Biochemist: The surface this nanobody covers spans helices and strands of an FeS cluster biogenesis domain-containing protein from Bacillales.

The target sequence is: MNSETYIDFIFARKAADSGFSQEIDSLLAELFPSKRISWYLDEKVSEGADVVIAEIKGMSPFQNEDEAIEFIEQRAGDTFWEYLQGYKIFIYPNKRGCGSCGTH

The starting nanobody, our first template, is: QVQLVESGGGMVQPGGSLRLSCAASGFDIFISYVSWVRRAPGKGPEWVSTIFGFLATISYAESVEGRFTISRDNAKNTLYLQMNSLKPEDTALYYCAKARFKFRRLRFKYWGQGTQVTVSS

Backbone model:
């Protein structure tokens, strides 16, 4: 029940002194408590906004994008959604034999 | 604390133009998803246009594309809707709404009181 999981998020807020990467790191740690999921954060300042690009990868029980979306929608708080600007989700489930081969 | 106040509605003849404004407070419009939604008499709400957050991607309903232009002035924290080539079917109460992006859909959580647009001869 392990799927190669790749998630990209783009977050933004009105530019402030500092701490946006740390705030995003805390939000992601709360969202994904599993040790099998990790992320890299790339922070930029652009046009008066703090911007964080999060590249998340690891192993998850998600079988498809819909399961990942449902999980995130159930767990993420208001601050996560306030910051979220864009996403990509790719889920590659492990094969369980050859269900699609047709020759068997 | 989030507030949205629409203005600029009125009566206009077919083919005319109006510019609606939405003054926002309690949040920053330039990083938010903000929309125009309208409600015609006896009908449910109809989405008109959205400007999408920091990336400023813009989308329109098919019925208004090419005639309406959404824009914002981030310094004034104000959303605009320029409506050209108005038709009687554009008659509606126009609302400004702050949305939350939840993946494949927008969720409209905060609304203004609306501004009336009436297009008739």
């Amino acid at each position: 029940m392990n799927s190669e999981t790749y998630i990209d998020f783009i977050f933004a807020r009105k530019a402030a002194d500092s701490g946006f990467s740390q705030e995003i790191d805390s939000l992601l740690a709360e969202l994904f408590p599993s040790k099998r999921i990790s992320w890299y954060l790339d922070e930029k300042v652009s046009e008066g906004a703090d911007v964080v690009i999060a590249e998340i990868k690891g192993m998850s029980p998600f079988q498809n994008e819909d399961e990942a979306i449902e999980f995130i929608e159930q767990r993420a708080g208001d601050t996560f959604w306030e910051y979220l600007q864009g996403y990509k989700i790719f889920i590659y489930p492990n094969k369980r034999g050859c269900g699609s081969c047709g020759t068997h | 604390q989030v507030q949205l106040v629409e203005s600029g509605g009125g009566m206009v003849q077919p083919g005319g133009s109006l510019r609606l404004s939405c003054a926002a407070s309690g949040f920053d419009i330039f990083i938010s998803y903000v929309s125009w939604v309208r409600r015609a008499p006896g009908k449910g709400p109809e989405w008109v246009s959205t400007i999408f957050g920091f990336l400023a991607t813009i989308s329109y309903a098919e019925s208004v594309e090419g005639r309406f232009t959404i824009s914002r002035d981030n310094a004034k924290n104000t959303l605009y809707l320029q409506m050209n080539s108005l038709k009687p079917e554009d008659t509606a109460l126009y609302y400004c709404a702050k949305a939350r992006f939840k993946f494949r859909r927008l969720r409209f959580k905060y609304w203004g009181q609306g501004t009336q647009v009436t297009v008739s001869s």

Structural biologist: Every structure here, and every gain, loss or unchanged result, is a computational estimate rather than a measurement. Numbering runs sequentially along each chain, not by an antibody scheme, and each step is compared with the template, the best design so far.

Biochemist: Does Arg100Pro/Lys102His, in the binder's CDR3, improve recognition of the target?

Structural biologist: No, predicted recognition worsens. Proline restricts the backbone and the loop loses positive charge, but neither design has a reliable pose, so contacts cannot explain it.

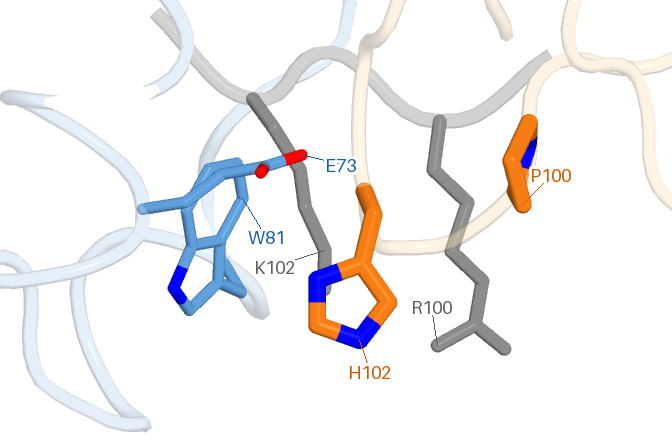
Arg100Pro/Lys102His near target Glu73 and Trp81, with the old binder overlaid on the new pose, old side chains gray, new ones orange and target residues blue. In every panel, a dashed line is a polar contact in that particular model; a bond that most other predictions lack is treated as absent in the text.

Biochemist: True or false: Phe101Trp/Phe103Ile, also in CDR3, binds less tightly than the template.

Structural biologist: True, as predicted. One aromatic side chain grows and another loses its ring, with no dependable pose to show which matters.

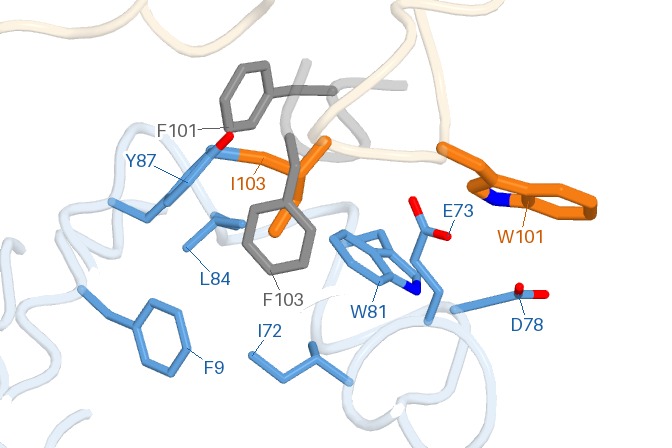
Phe101Trp/Phe103Ile near target Phe9, Trp81, Leu84 and Tyr87.

Biochemist: Is Ser32Tyr/Lys102Val likely to gain or lose affinity?

Structural biologist: It is expected to lose affinity. CDR1 gains a bulky ring and CDR3 trades a charge for a short, branched group. The binder's placement stays uncertain.

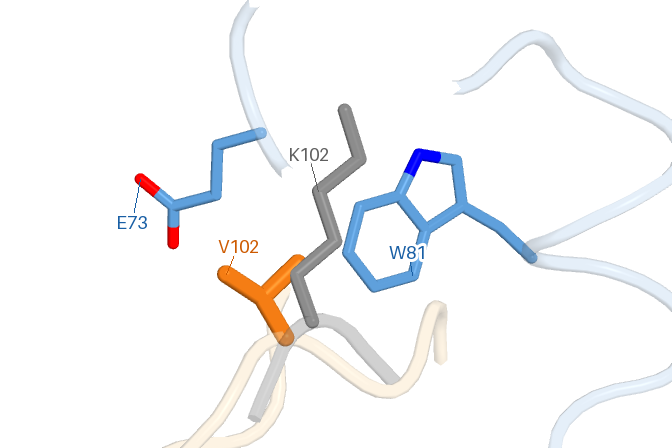
Lys102Val near target Glu73 and Trp81.

Biochemist: Does Phe54Lys, in CDR2, improve recognition?

Structural biologist: No, computed recognition worsens. This position may prefer a hydrophobic side chain to a positive one, though there are no trustworthy contacts to check.

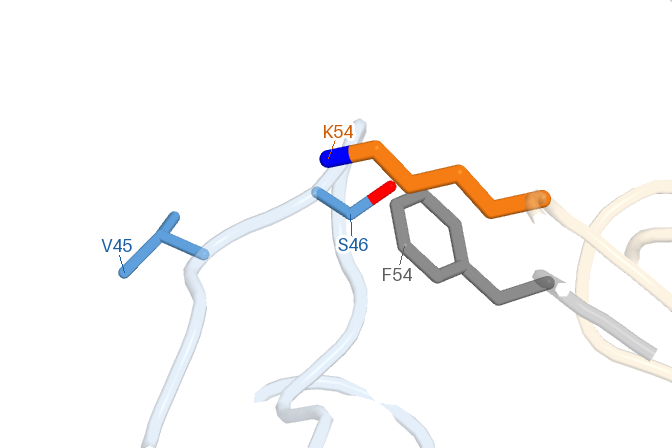
Phe54Lys near target Val45 and Ser46, with the old binder overlaid on the new pose.

Biochemist: True or false: Lys102Asn/Phe103Ile weakens binding.

Structural biologist: True, modelled binding is weaker. CDR3 gives up a charge and a ring together, and without a settled pose the cause remains open.

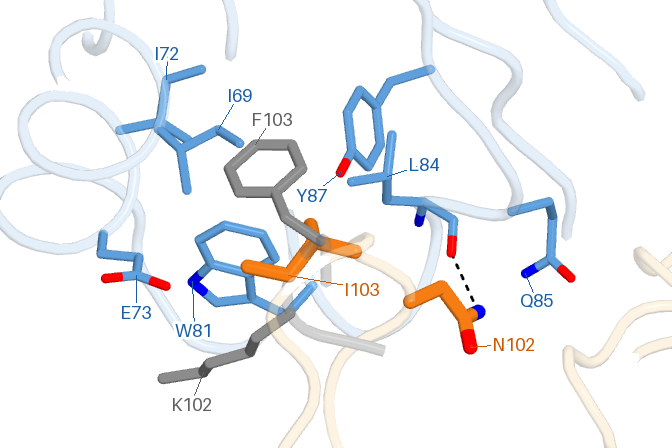
Lys102Asn/Phe103Ile near target Ile69, Ile72, Glu73 and Trp81.

Biochemist: Would Asp28Glu/Arg100Lys gain or lose affinity?

Structural biologist: Probably neither; predicted affinity holds, and the template stays. A defined pose does emerge, with both charges conserved. Glu28 in CDR1 lies against target Lys14 and forms a salt bridge with it, while binder Lys100 pairs with target Asp78.

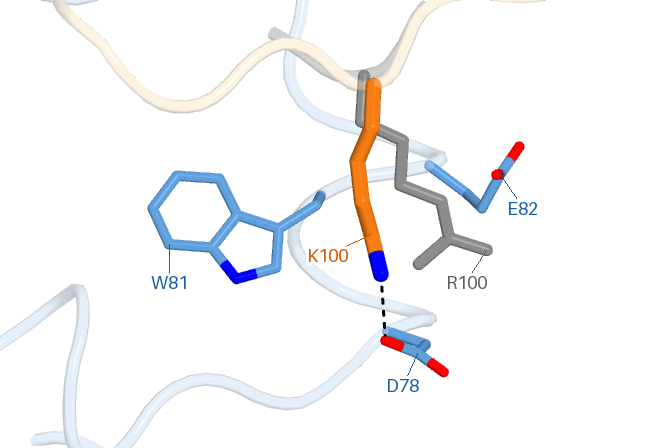
Arg100Lys near target Asp78, Trp81 and Glu82.

Biochemist: Does Tyr33Leu/Phe101Glu give better recognition?

Structural biologist: No, it is predicted to be worse. CDR1 and CDR3 each lose a ring, and CDR3 gains a negative charge. The pose is too uncertain to assign blame.

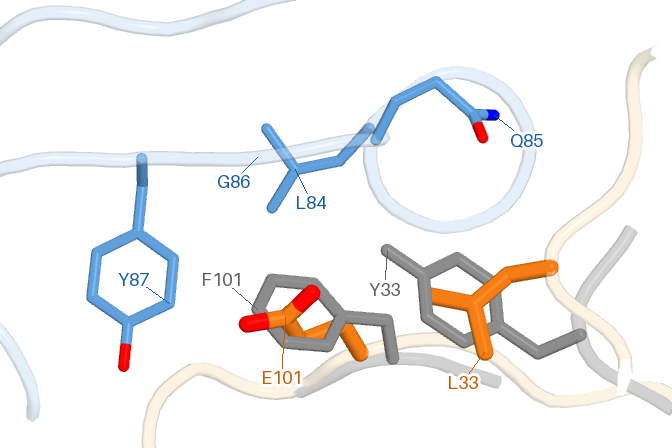
Tyr33Leu/Phe101Glu near target Leu84, Gln85, Gly86 and Tyr87.

Biochemist: True or false: Phe54Asn/Phe103Tyr binds less tightly than the template.

Structural biologist: False; computed binding is roughly equal, so neither substitution is kept. Binder Asn54 hydrogen-bonds to Ser46 on a target strand, whereas binder Tyr103 finds no lasting partner.

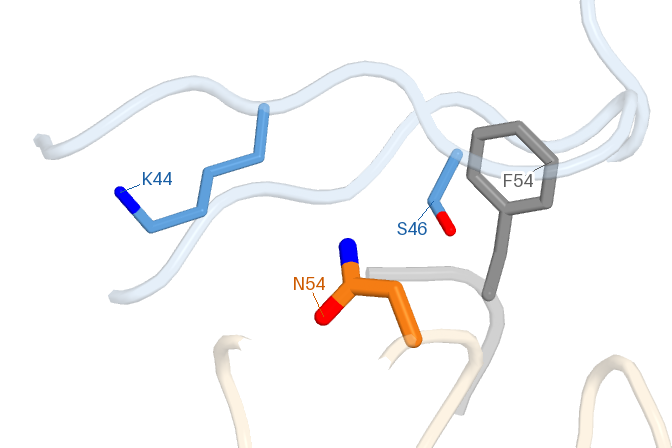
Phe54Asn near target Lys44 and Ser46, with the old binder overlaid on the new pose.

Biochemist: How would you assess affinity after Ile31Leu/Ser32Arg?

Structural biologist: A loss is predicted. The step shifts a side-chain branch in CDR1 and puts a long, positive residue beside it, but yields no reliable contacts to interpret.

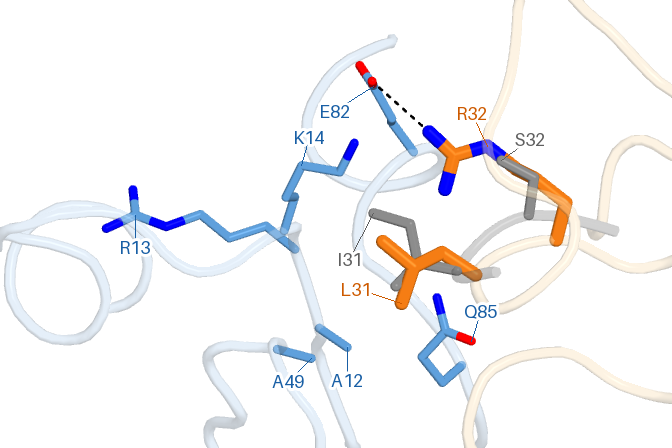
Ile31Leu/Ser32Arg near target Arg13, Lys14, Glu82 and Gln85.

Biochemist: Does Asp28Glu/Lys102Met improve recognition?

Structural biologist: Yes, predicted recognition improves, and this becomes the template. Where placement was uncertain, binder Glu28 now forms a salt bridge with target Lys14, and binder Met102 rests against target Glu73 and Trp81. Flexible, uncharged methionine plausibly suits the tryptophan ring. Glu28 also appeared in a neutral pair, which hints at Met102, but neither substitution is tested alone.

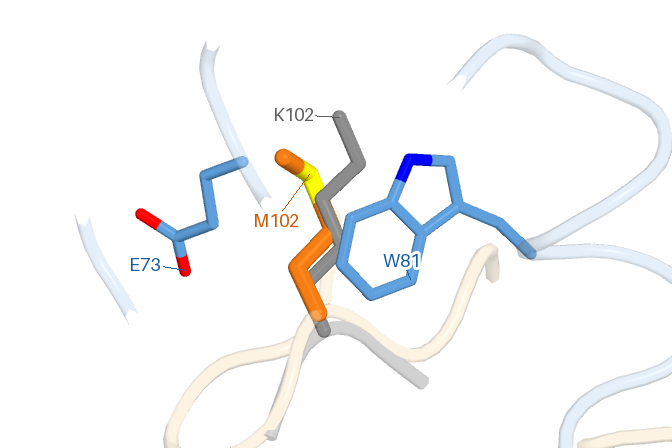
Lys102Met near target Glu73 and Trp81.

Biochemist: True or false: Phe101Tyr loosens binding relative to this template.

Structural biologist: True, in the prediction. Binder Phe101 touches target Leu84 and Tyr87; tyrosine adds target Gln85 and Gly86, and binder Phe30 reaches target Lys14. However, binder Phe54 loses its backbone hydrogen bond to Gln85, and binder Met102 and Arg105 lose their packing and salt bridge, respectively, with target Glu73. Accommodating the hydroxyl may displace the loops.

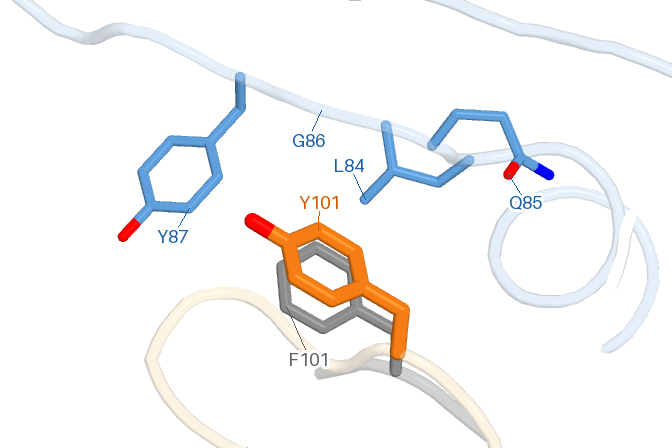
Phe101Tyr near target Leu84, Gln85, Gly86 and Tyr87.

Biochemist: Is Tyr33Thr likely to gain or lose affinity?

Structural biologist: It is expected to gain, and is carried forward. Binder Tyr33 leans on target Gln85 and hydrogen-bonds to the backbone there and at Leu84, whereas threonine makes no persistent contact. Meanwhile, binder Phe54 gains contact with target Glu47, and binder Arg100 with target Asp78. The smaller residue may let neighbouring loops settle better.

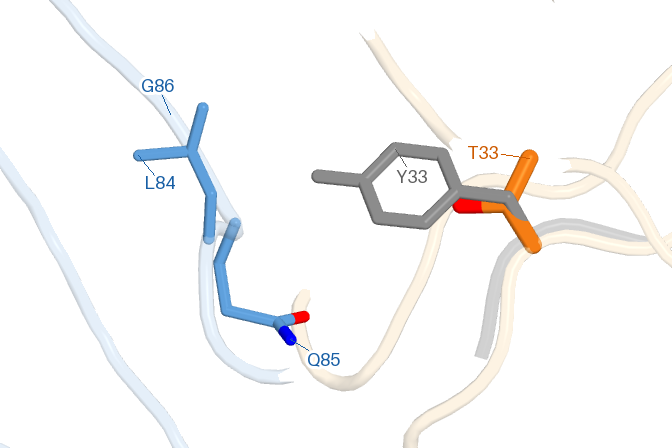
Tyr33Thr near target Leu84, Gln85 and Gly86.

Biochemist: Does Phe54Gln/Arg104Tyr improve recognition?

Structural biologist: No, predicted recognition is far worse. In the template, Phe54 covers target Ser46, Glu47, Ala49 and Val51. Arg104 in CDR3 forms salt bridges with target Glu65 and Asp66 and touches Ile69 on the same helical surface. The variant has no reliable pose. Losing those charge pairs could be costly, but either substitution may contribute.

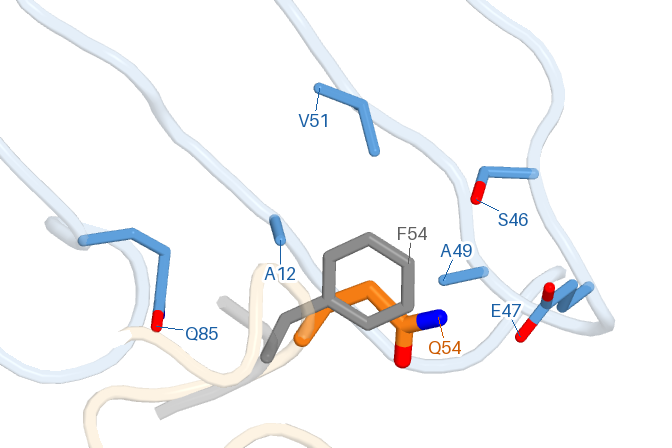
Phe54Gln near target Ser46, Glu47, Ala49 and Val51.

Biochemist: True or false: Phe101Gln binds less tightly.

Structural biologist: False; modelled binding is about equal, and the template keeps Phe101. Packing against target Leu84 and Tyr87 gives way to a glancing contact with target Trp81, and binder Ile31 loses its backbone hydrogen bond to target Gln85. The ring seems dispensable, though the contacts do not explain why.

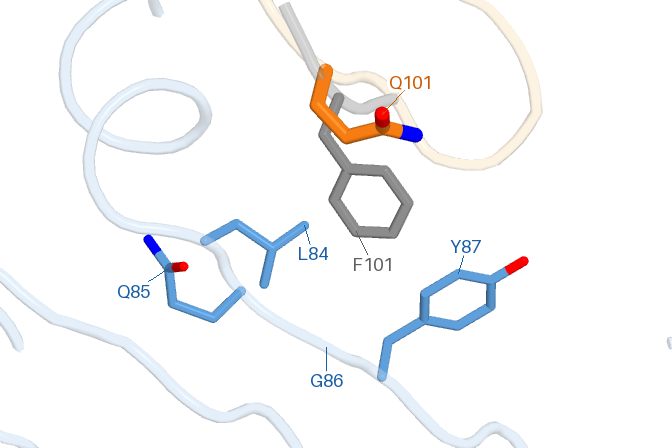
Phe101Gln near target Leu84, Gln85, Gly86 and Tyr87.

Biochemist: Would Phe54Ile raise or lower affinity?

Structural biologist: It raises predicted affinity and joins the template. The ring's contacts with target Ser46, Glu47, Ala49 and Val51 are exchanged for packing against target Ala12 and Gln85, while the backbone hydrogen bond to Gln85 survives. A compact, branched hydrophobic group may fit these strands better.

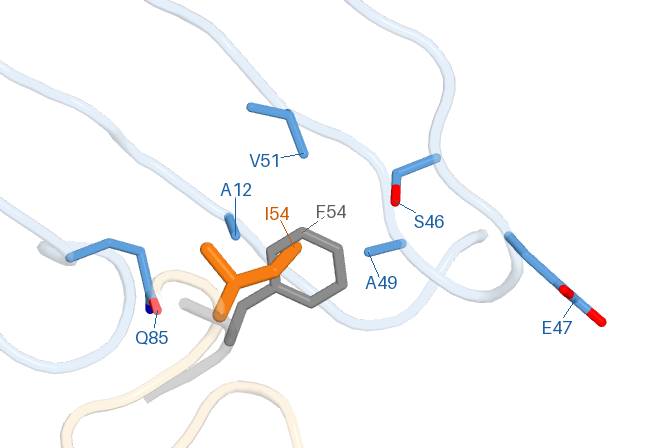
Phe54Ile near target Ala12, Ala49, Val51 and Gln85.

Biochemist: Does Arg107Ile/Lys109Leu, in CDR3, improve recognition?

Structural biologist: Yes, computed recognition improves, and both substitutions are kept. Neither position touches the target consistently, before or after, though binder Met102 picks up contact with target Glu73 relative to the template. Replacing these charges with hydrophobic groups may act indirectly, through loop shape.

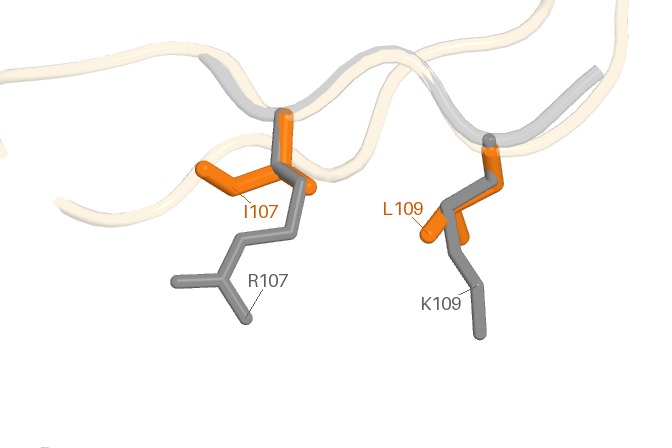
Arg107Ile/Lys109Leu, with no target residue close enough to draw.

Biochemist: True or false: Arg100Met/Arg104Tyr weakens binding.

Structural biologist: True, and the predicted loss is large. Binder Arg100 lies against target Trp81 and pairs with Asp78, while binder Arg104 pairs with target Glu65 and Asp66. Neutral replacements cannot make those salt bridges, and the pose becomes uncertain. This acidic surface appears to favor positive partners, although the two effects cannot be separated.

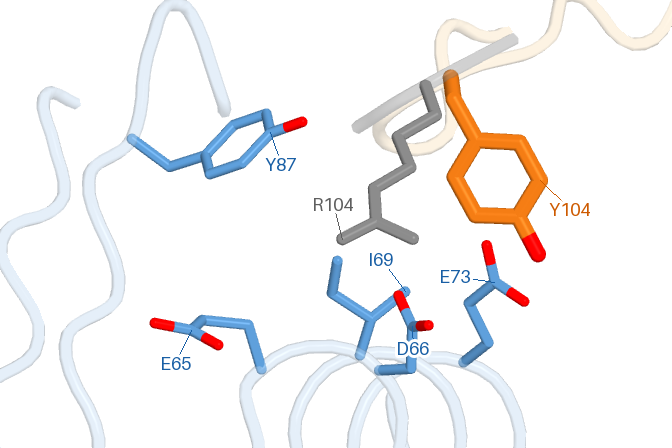
Arg104Tyr near target Glu65, Asp66 and Ile69.

Biochemist: Is Ile54Val likely to gain or lose affinity?

Structural biologist: It is expected to lose. Valine keeps the packing against target Ala12 and Gln85 and the backbone hydrogen bond, so the contacts offer no explanation. Being one carbon smaller, it may fill the space less well.

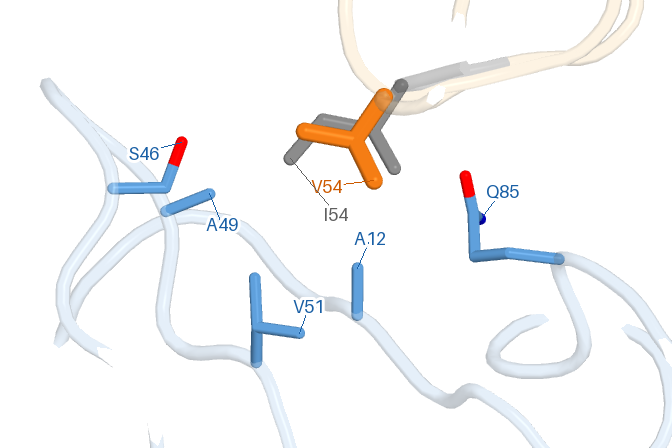
Ile54Val near target Ala12, Val51 and Gln85.

Biochemist: Does Glu28Asp/Arg104Leu improve recognition?

Structural biologist: No, predicted recognition falls sharply. The binder's shorter Asp28 only grazes target Lys14, losing the salt bridge. Binder Leu104 still meets target Ile69 but cannot pair with Glu65 or Asp66. Binder Phe103 gains a backbone hydrogen bond to target Tyr87, but binder Ile31 loses its own to target Gln85, and packing thins at binder Arg100 and Phe101. The lost charge pairs are a plausible cause, with neither substitution isolated.

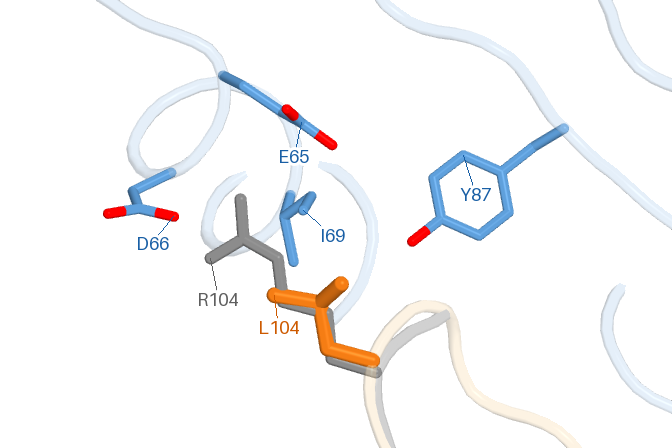
Arg104Leu near target Glu65, Asp66, Ile69 and Tyr87.

Biochemist: Which design ranks best overall?

Structural biologist: The template carrying Asp28Glu/Tyr33Thr/Phe54Ile/Lys102Met/Arg107Ile/Lys109Leu. It is predicted to bind far better than the start, with a confidently modelled interface.

Its sequence is: QVQLVESGGGMVQPGGSLRLSCAASGFEIFISTVSWVRRAPGKGPEWVSTIFGILATISYAESVEGRFTISRDNAKNTLYLQMNSLKPEDTALYYCAKARFMFRRLIFLYWGQGTQVTVSS

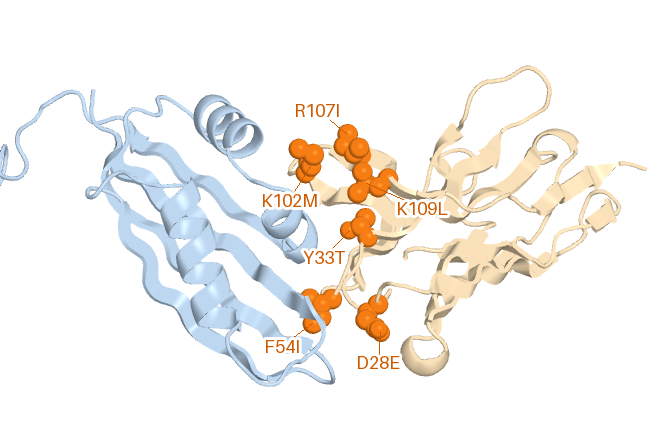
The whole final complex, with the target pale blue, the binder pale orange and side chains that differ from the start as orange spheres.

Biochemist: So what does this target want from a binder?

Structural biologist: The predictions favor a CDR3 that offers positive charges to the acidic helices: binder Lys98 to target Glu82, Arg100 to Asp78, Arg104 to Glu65 and Asp66, and Arg105 to Glu73. Hydrophobic residues sit among them, with binder Met102 against target Trp81 and binder Phe103 in a patch including target Phe9, Ile69, Ile72, Trp81, Leu84 and Tyr87.

Along the strands, they favor glutamate at binder position 28 to reach target Lys14, isoleucine at 54 against target Ala12, and backbone hydrogen bonds from binder Ile31 and Ile54 to target Gln85. Away from direct contact, the binder fares better with threonine than tyrosine at 33, and with the hydrophobic pair at 107 and 109.

They disfavor lysine or valine at binder position 54 and tyrosine at 101, where glutamine is tolerated. Above all, they caution against replacing binder Arg104: every large predicted loss involves it, although always alongside another substitution.